Student: The target is a DUF190 domain-containing protein from Acidianus.

Target sequence: MFSVKLLVLEDPGRLRDVFYSIEGILANICKPIRLGASYICSVSKNTLISAYLSGNLKNFQLIIEIESEDAEELTTTLDRIINELKSKGIHITLFNTSTTSL

Starting nanobody: EVQLVESGGGLVQAGGSLRLSCAASGFTVDDLTIYWYRQAPGKQRVVVASILYGDLTIYSNSVKGRFTISRDNAKNTVYLQMNSLKPEDTAVYYCARPTGYIDGTPKHWGQGTQVTVSS

Modelled complex:
Amino acid sequence: MFSVKLLVLEDPGRLRDVFYSIEGILANICKPIRLGASYICSVSKNTLISAYLSGNLKNFQLIIEIESEDAEELTTTLDRIINELKSKGIHITLFNTSTTSL
Amino acid sequence: EVQLVESGGGLVQAGGSLRLSCAASGFTVDDLTIYWYRQAPGKQRVVVASILYGDLTIYSNSVKGRFTISRDNAKNTVYLQMNSLKPEDTAVYYCARPTGYIDGTPKHWGQGTQVTVSS
């Protein structure tokens, strides 16, 4: 199982707009289901995307996590998400992730 | 015109090493996703390594710990360092880039380079 987390770096005033953009980006890839303060989106049997707000007072953050058992699916899914975010001017960083298989 | 040209393949004994190069022209490799695939005789092409935005690297389980993907933006080239080679690594190796994002389907391909690992 591979896991990669992306951290969305946006001002709090843009958070609602970013949520709408993230949902739309996920809808291009899979069909997101909202569960509370998160979205869950199954790309395939092998690949799952979750996007969630951290309500931690240390950091207000939107985290997008991609988990996959397939290296190609992980790469393709990450590439799609990263390019969609960049095209919308949404700033991201890699969130201290392991890129190796489990 | 977009081109990817693989080189560095050859015949090597098991336990040996090779470094493959993927020279790109017509585009820059900087921050783009680049894949290394291989196709063993009678098999489909499968990914073995990829490098993404921010130099994030992903490896298949069969090569993890033995292969290292990297890029040199000054030379517009992506490398695959292959160590501890096994006969099962015998294949034609291809580098590829994405050509579209709608269905995640690749890819502009190079011509391939043969790697043969003797036991």

Tutor: Every structure and binding effect discussed here is computed rather than measured.

Student: Numbering sequentially along each chain, what does G54Q in the nanobody's CDR2 do?

Tutor: It is predicted to improve binding greatly. Glycine only grazes target L94, whereas glutamine rests against target T93 and L94, hydrogen bonding to T93 and the backbone of L94. A polar side chain that reaches this strand apparently outweighs two lost backbone hydrogen bonds, from binder T57 to target T99 and binder I102 to target R80. This mutant becomes the baseline.

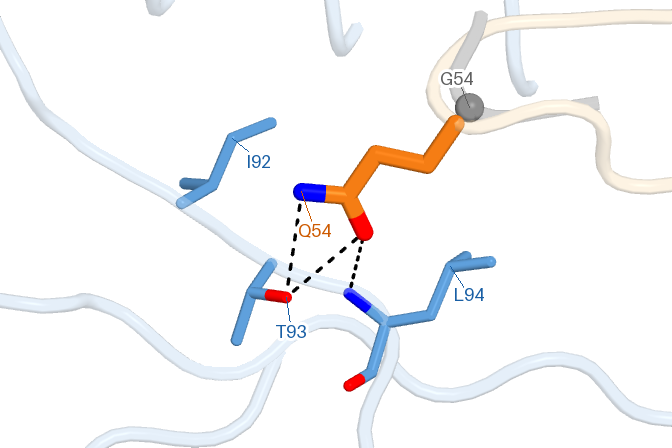
G54Q beside target I92, T93 and L94, with the old side chain gray, the new one orange and target residues blue. Dashes in these pictures mark polar contacts in a single prediction; some don't hold up in repeat predictions, and the text doesn't count them.

Student: What about Q54K, with P98L and G100D in CDR3?

Tutor: That mutant ranks far worse. Lysine gives up the glutamine's contacts with target T93 and L94. Binder L98 settles against target D79 while binder T33 loses its packing there, and D100 finds no lasting partner. Losing the strand contacts is a plausible cause, though the three effects are mixed together.

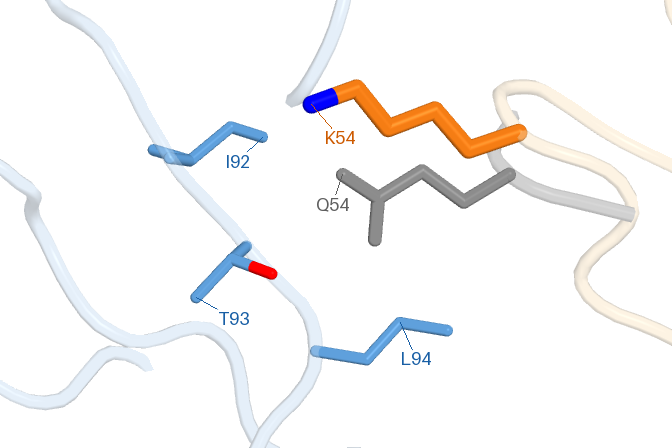
Q54K beside target I92, T93 and L94.

Student: And L52S and Y59V in CDR2, with T105Q in CDR3?

Tutor: Together they are expected to hurt badly. Binder L52 lies against T75 and L78 on a target helix, which the smaller serine hardly reaches. V59 drops the tyrosine's faint contacts, and position 105 stays unengaged. Binder Y35 and Y37 also lose packing, and a new salt bridge from binder D31 to target K86 does not rescue the mutant. The missing hydrophobic contact may matter most, but it is not isolated.

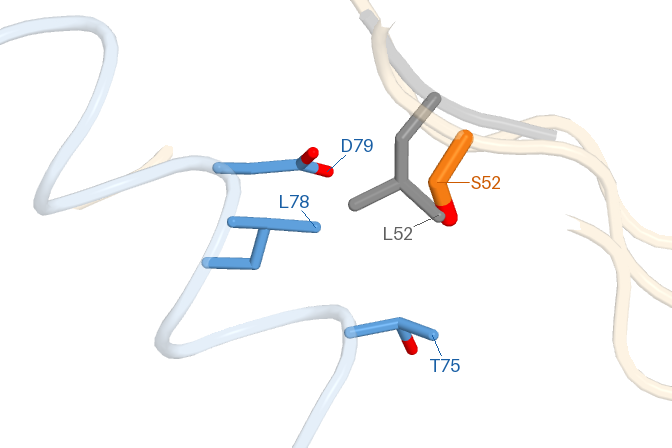
L52S beside target T75, L78 and D79.

Student: How does Q54G fare with P98L and G104P?

Tutor: It ranks far worse, and no reliable binding arrangement emerges. Glycine removes the side chain that bonds to target T93 and L94, while the other substitutions remove and add a proline, which could reshape CDR3. The starting design docks with glycine at 54, so that reversal seems unlikely to be the whole explanation.

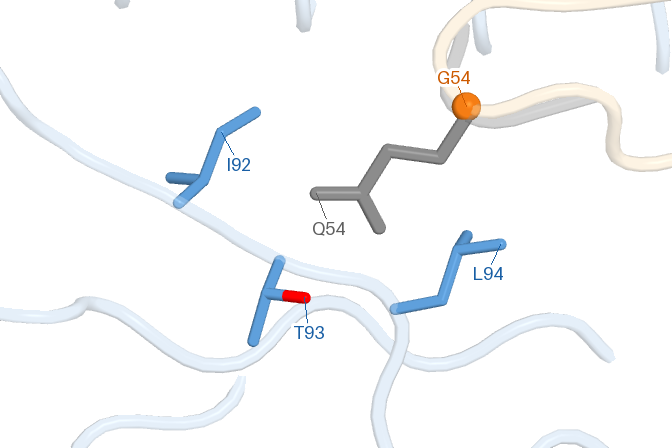
Q54G overlaid on the baseline's pose, beside target I92, T93 and L94.

Student: What does I58L in CDR2 do?

Tutor: It is predicted to impair binding severely. Isoleucine fits against target A71, L74 and T75. Leucine keeps L74 and picks up target F2, but leaves the other two, and framework residue Y37 of the binder loses its hydrogen bond and packing with target E72. The side chains are equal in size and both hydrophobic, so the position of the branch seems to matter.

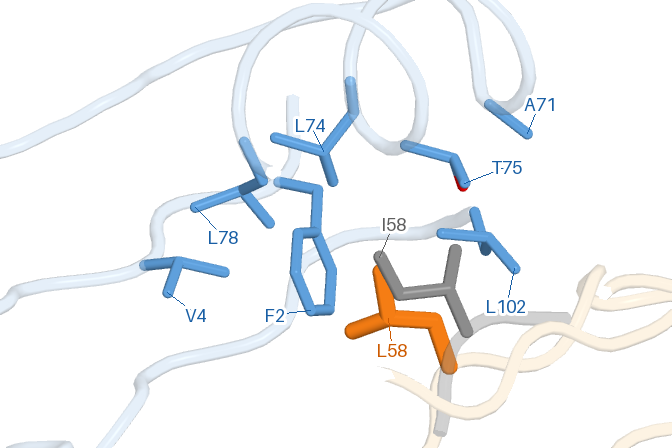
I58L with target residues including F2, A71, L74 and T75.

Student: And T33Y and Y35T in CDR1, together with I58Y?

Tutor: This mutant ranks far worse, with no trustworthy placement on the target. In the baseline, all three positions meet the same helix: binder T33 hydrogen bonds to target D79, Y35 to target T76, and I58 covers target A71, L74 and T75. Changing their sizes at once probably spoils the fit, though this mutant cannot apportion the blame.

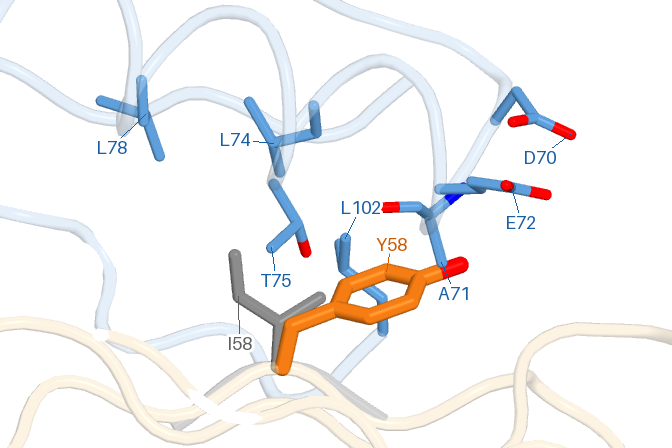
I58Y overlaid on the baseline's pose, with target residues including A71, L74 and T75.

Student: What about Y35T alone?

Tutor: It is expected to hurt greatly, and the complex is again uncertain. Tyrosine lays its ring against target T75 and hydrogen bonds to target T76. Threonine also has a hydroxyl, but is presumably too short to do either job.

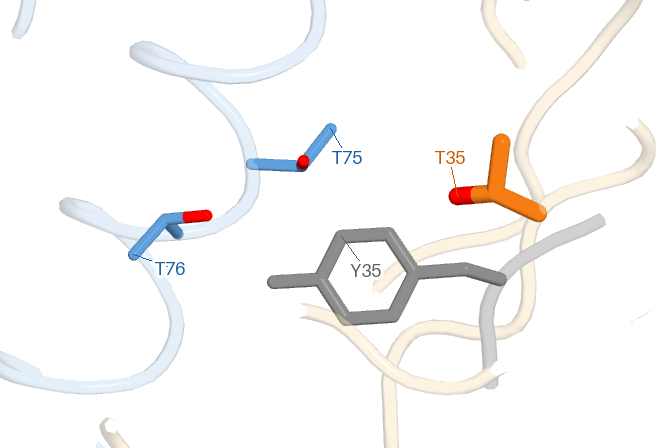
Y35T beside target T75 and T76.

Student: What happens with Y53W in CDR2?

Tutor: It is predicted to improve binding. Tyrosine contacts target I82, K86 and I92 and hydrogen bonds to the backbone of I92. Tryptophan gives up that bond but keeps the packing and extends it to target L6, T93 and L94. The larger ring seems to fill the mostly hydrophobic patch between helix and strands more completely. Y53W joins G54Q in the baseline.

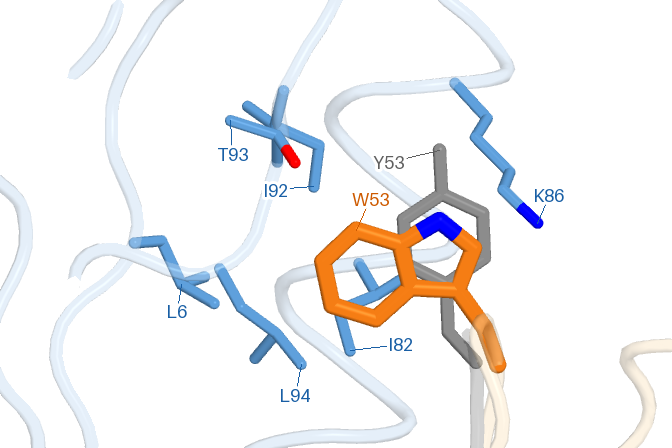
Y53W beside target L6, I82, K86, I92, T93 and L94.

Student: And G100D by itself?

Tutor: It ranks worse. Neither glycine nor aspartate holds a contact with the target, so the contacts do not explain this. CDR3 may need the backbone freedom of glycine, but that is conjecture.

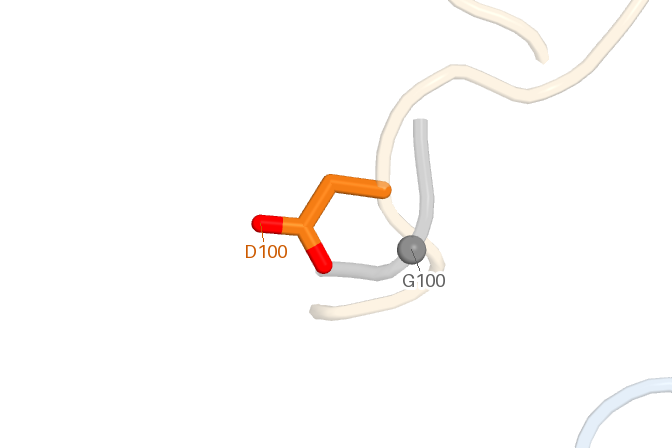
G100D, with no target residue near enough to draw.

Student: What about P106N, also in CDR3?

Tutor: Predicted binding is essentially unchanged. Neither residue engages the target, which fits a tolerant position. The baseline stays as it is.

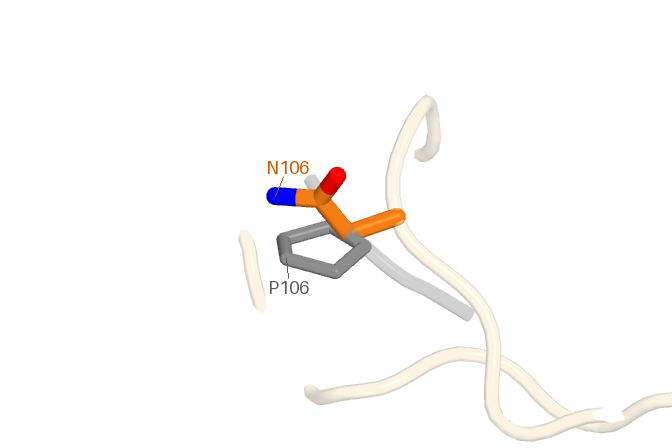
P106N, with no target residue near enough to draw.

Student: Suppose P106N comes with I102R and T105D.

Tutor: That combination is expected to help. Binder I102 only brushes target R80, whereas arginine lies against it and forms a salt bridge with target E84. Neighboring binder Y101 also gains packing against target R80, N83 and E84. These gains may offset the cost of bringing two positive arginines together. Binder D105 and N106 make no lasting contact, so I102R is the likeliest contributor, though it is not tested alone. All three substitutions enter the baseline.

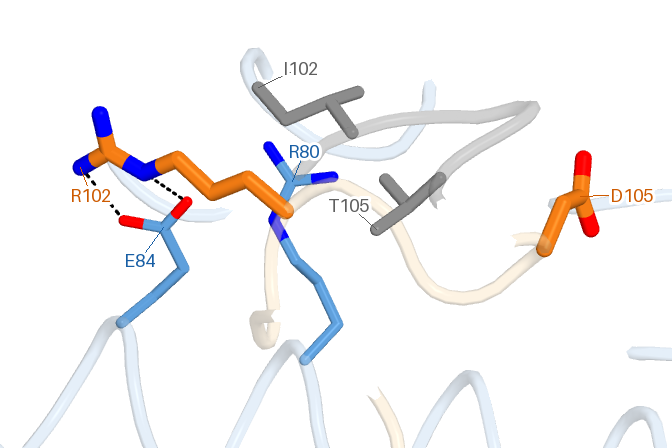
I102R and T105D, with target R80 and E84.

Student: How does T33H fare?

Tutor: It ranks far worse and yields no dependable model of the complex. The small threonine sits against target D79 and hydrogen bonds to it. Histidine can form hydrogen bonds too, but its ring may not fit so close to the helix.

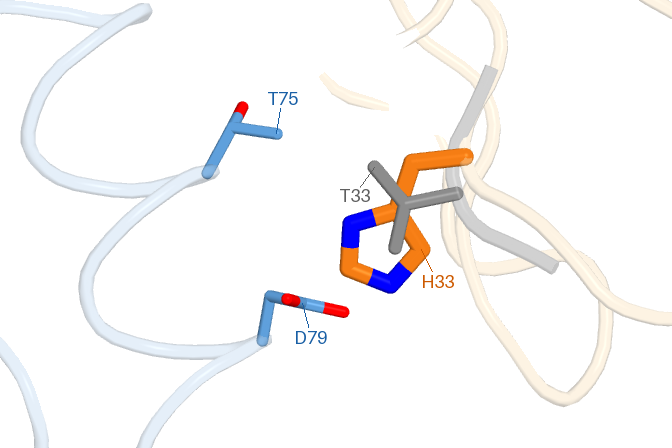
T33H beside target T75 and D79.

Student: What about Q54I, I58M and Y101N together?

Tutor: They are predicted to impair binding sharply, leaving the nanobody's position unresolved. Isoleucine's side chain cannot replace the hydrogen bond to target T93, methionine changes the shape facing target A71, L74 and T75, and asparagine removes the ring lying on target R80, N83 and E84. Any of these could contribute.

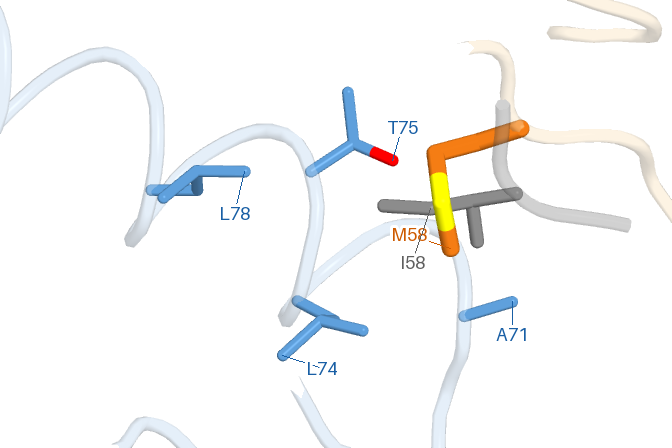
I58M beside target A71, L74, T75 and L78.

Student: And T57A in CDR2?

Tutor: It ranks about the same. By now the threonine only skims target T99, so alanine seems to have little to lose. The baseline keeps threonine.

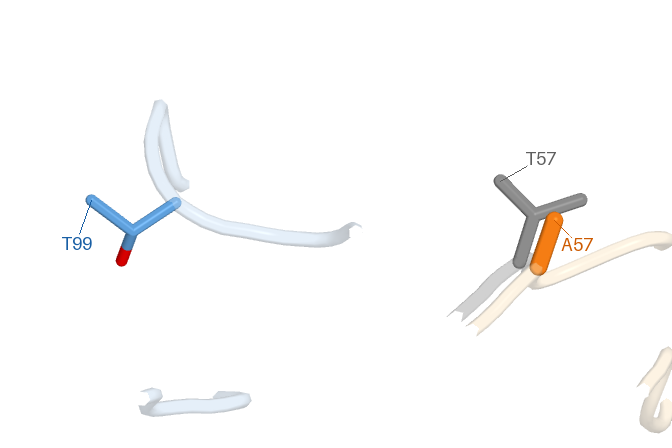
T57A beside target T99.

Student: What does L52R do?

Tutor: It is expected to hurt severely, and no convincing docked arrangement appears. Leucine offers a compact nonpolar surface to target T75 and L78. Arginine would put a long, charged side chain in that space, which is probably hard to accommodate.

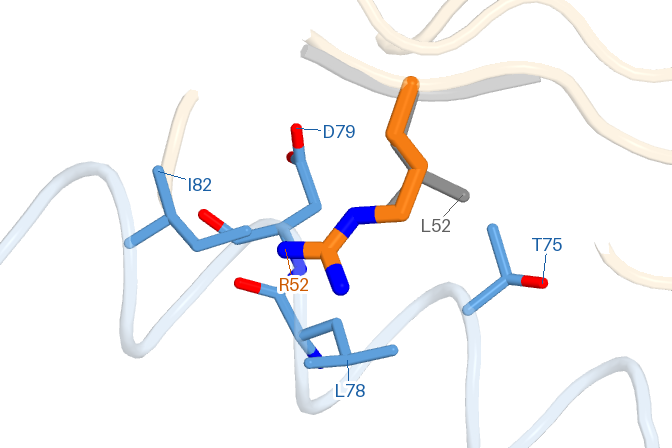
L52R overlaid on the baseline's pose, beside target T75, L78, D79 and I82.

Student: How about W53Y, Q54L and P98L?

Tutor: This mutant ranks far worse. Tyrosine touches target I82, K86 and I92 but lacks the tryptophan's reach to L6, T93 and L94. Binder L54 meets target T93 without a hydrogen bond, and binder Y101 and R102 both lose hold of target R80. New packing between binder L98 and target D79 apparently cannot compensate, although the individual effects are not separated.

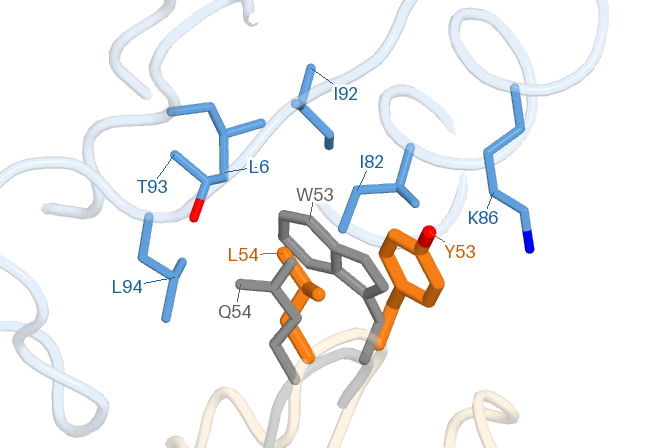
W53Y and Q54L beside target L6, I82, K86, I92, T93 and L94.

Student: And L52Y?

Tutor: It is predicted to impair binding greatly. Tyrosine keeps target L78, trades T75 for I82 and hydrogen bonds to target D79. Binder Y35 and Q54 gain hydrogen bonds as well. However, binder T33 loses its grip on target D79, and binder Y37 loses its bond to target E72. The larger ring seems to shift the interface, making new contacts at the expense of more valuable ones.

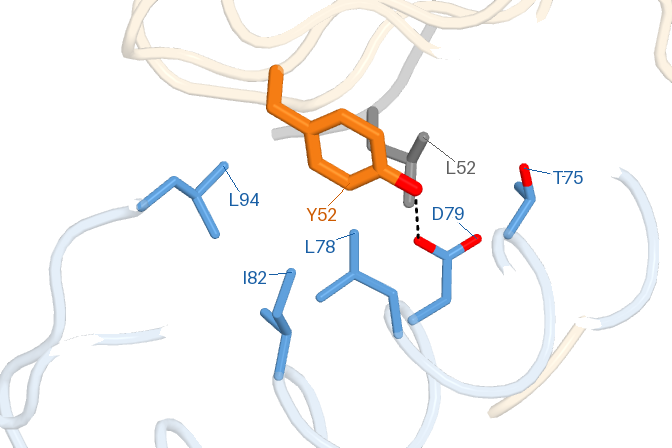
L52Y beside target T75, L78, D79, I82 and L94.

Student: What happens with W53V?

Tutor: It is expected to hurt a great deal. Of the target patch that tryptophan covers, valine reaches only I82, and binder R102 also loses contact with target R80. Valine is hydrophobic too, so this position appears to need breadth as well, which fits tryptophan's advantage over tyrosine.

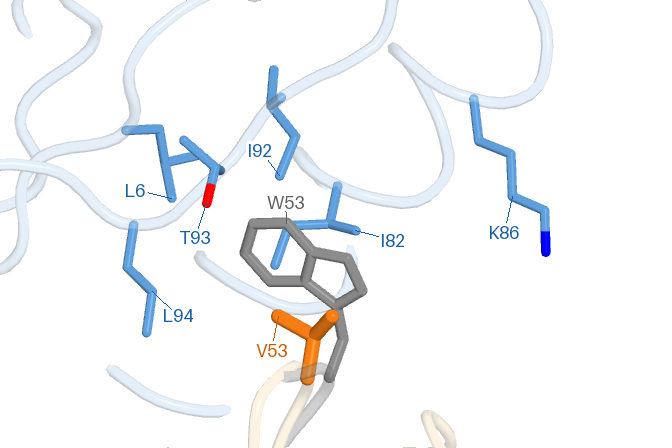
W53V beside target L6, I82, K86, I92, T93 and L94.

Student: Which design comes out best overall?

Tutor: The one carrying Y53W, G54Q, I102R, T105D and P106N. It ranks far better than the start, and its interface is predicted with confidence.

Final sequence: EVQLVESGGGLVQAGGSLRLSCAASGFTVDDLTIYWYRQAPGKQRVVVASILWQDLTIYSNSVKGRFTISRDNAKNTVYLQMNSLKPEDTAVYYCARPTGYRDGDNKHWGQGTQVTVSS

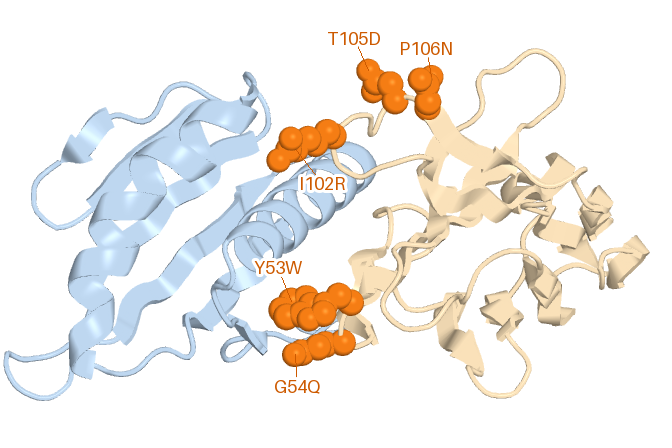
The whole final complex, with the target pale blue, the binder pale orange and side chains that differ from the start as orange spheres.

Student: So what does this target want from a binder?

Tutor: The predictions favor a close fit along the target helix that carries A71 through K86. That means leucine at binder 52 against target T75 and L78, and isoleucine at 58 against target A71, L74 and T75. Around them, binder T33, Y35, Y37 and S50 hydrogen bond to target D79, T76, E72 and T75, respectively. Binder V47 adds packing and K107 forms a salt bridge with target E72, although positions 37, 47, 50 and 107 are never varied.

Toward the target's strands, they favor a broad aromatic side chain, tryptophan, at binder 53 and a glutamine at 54 that can hydrogen bond to target T93, with the unchanged binder L56 covering target V4 and L94. In CDR3, they favor Y101 lying on the helix and R102 pairing with target E84, though that evidence comes from combined substitutions.

They argue against shrinking binder 35 or 53, enlarging 33, putting bulk or charge at 52, reshaping 58 even subtly, or replacing G100 with aspartate. Binder 57 and 106 tolerate the substitutions tried. Added contacts appear most useful when they leave the central fit on the helix intact.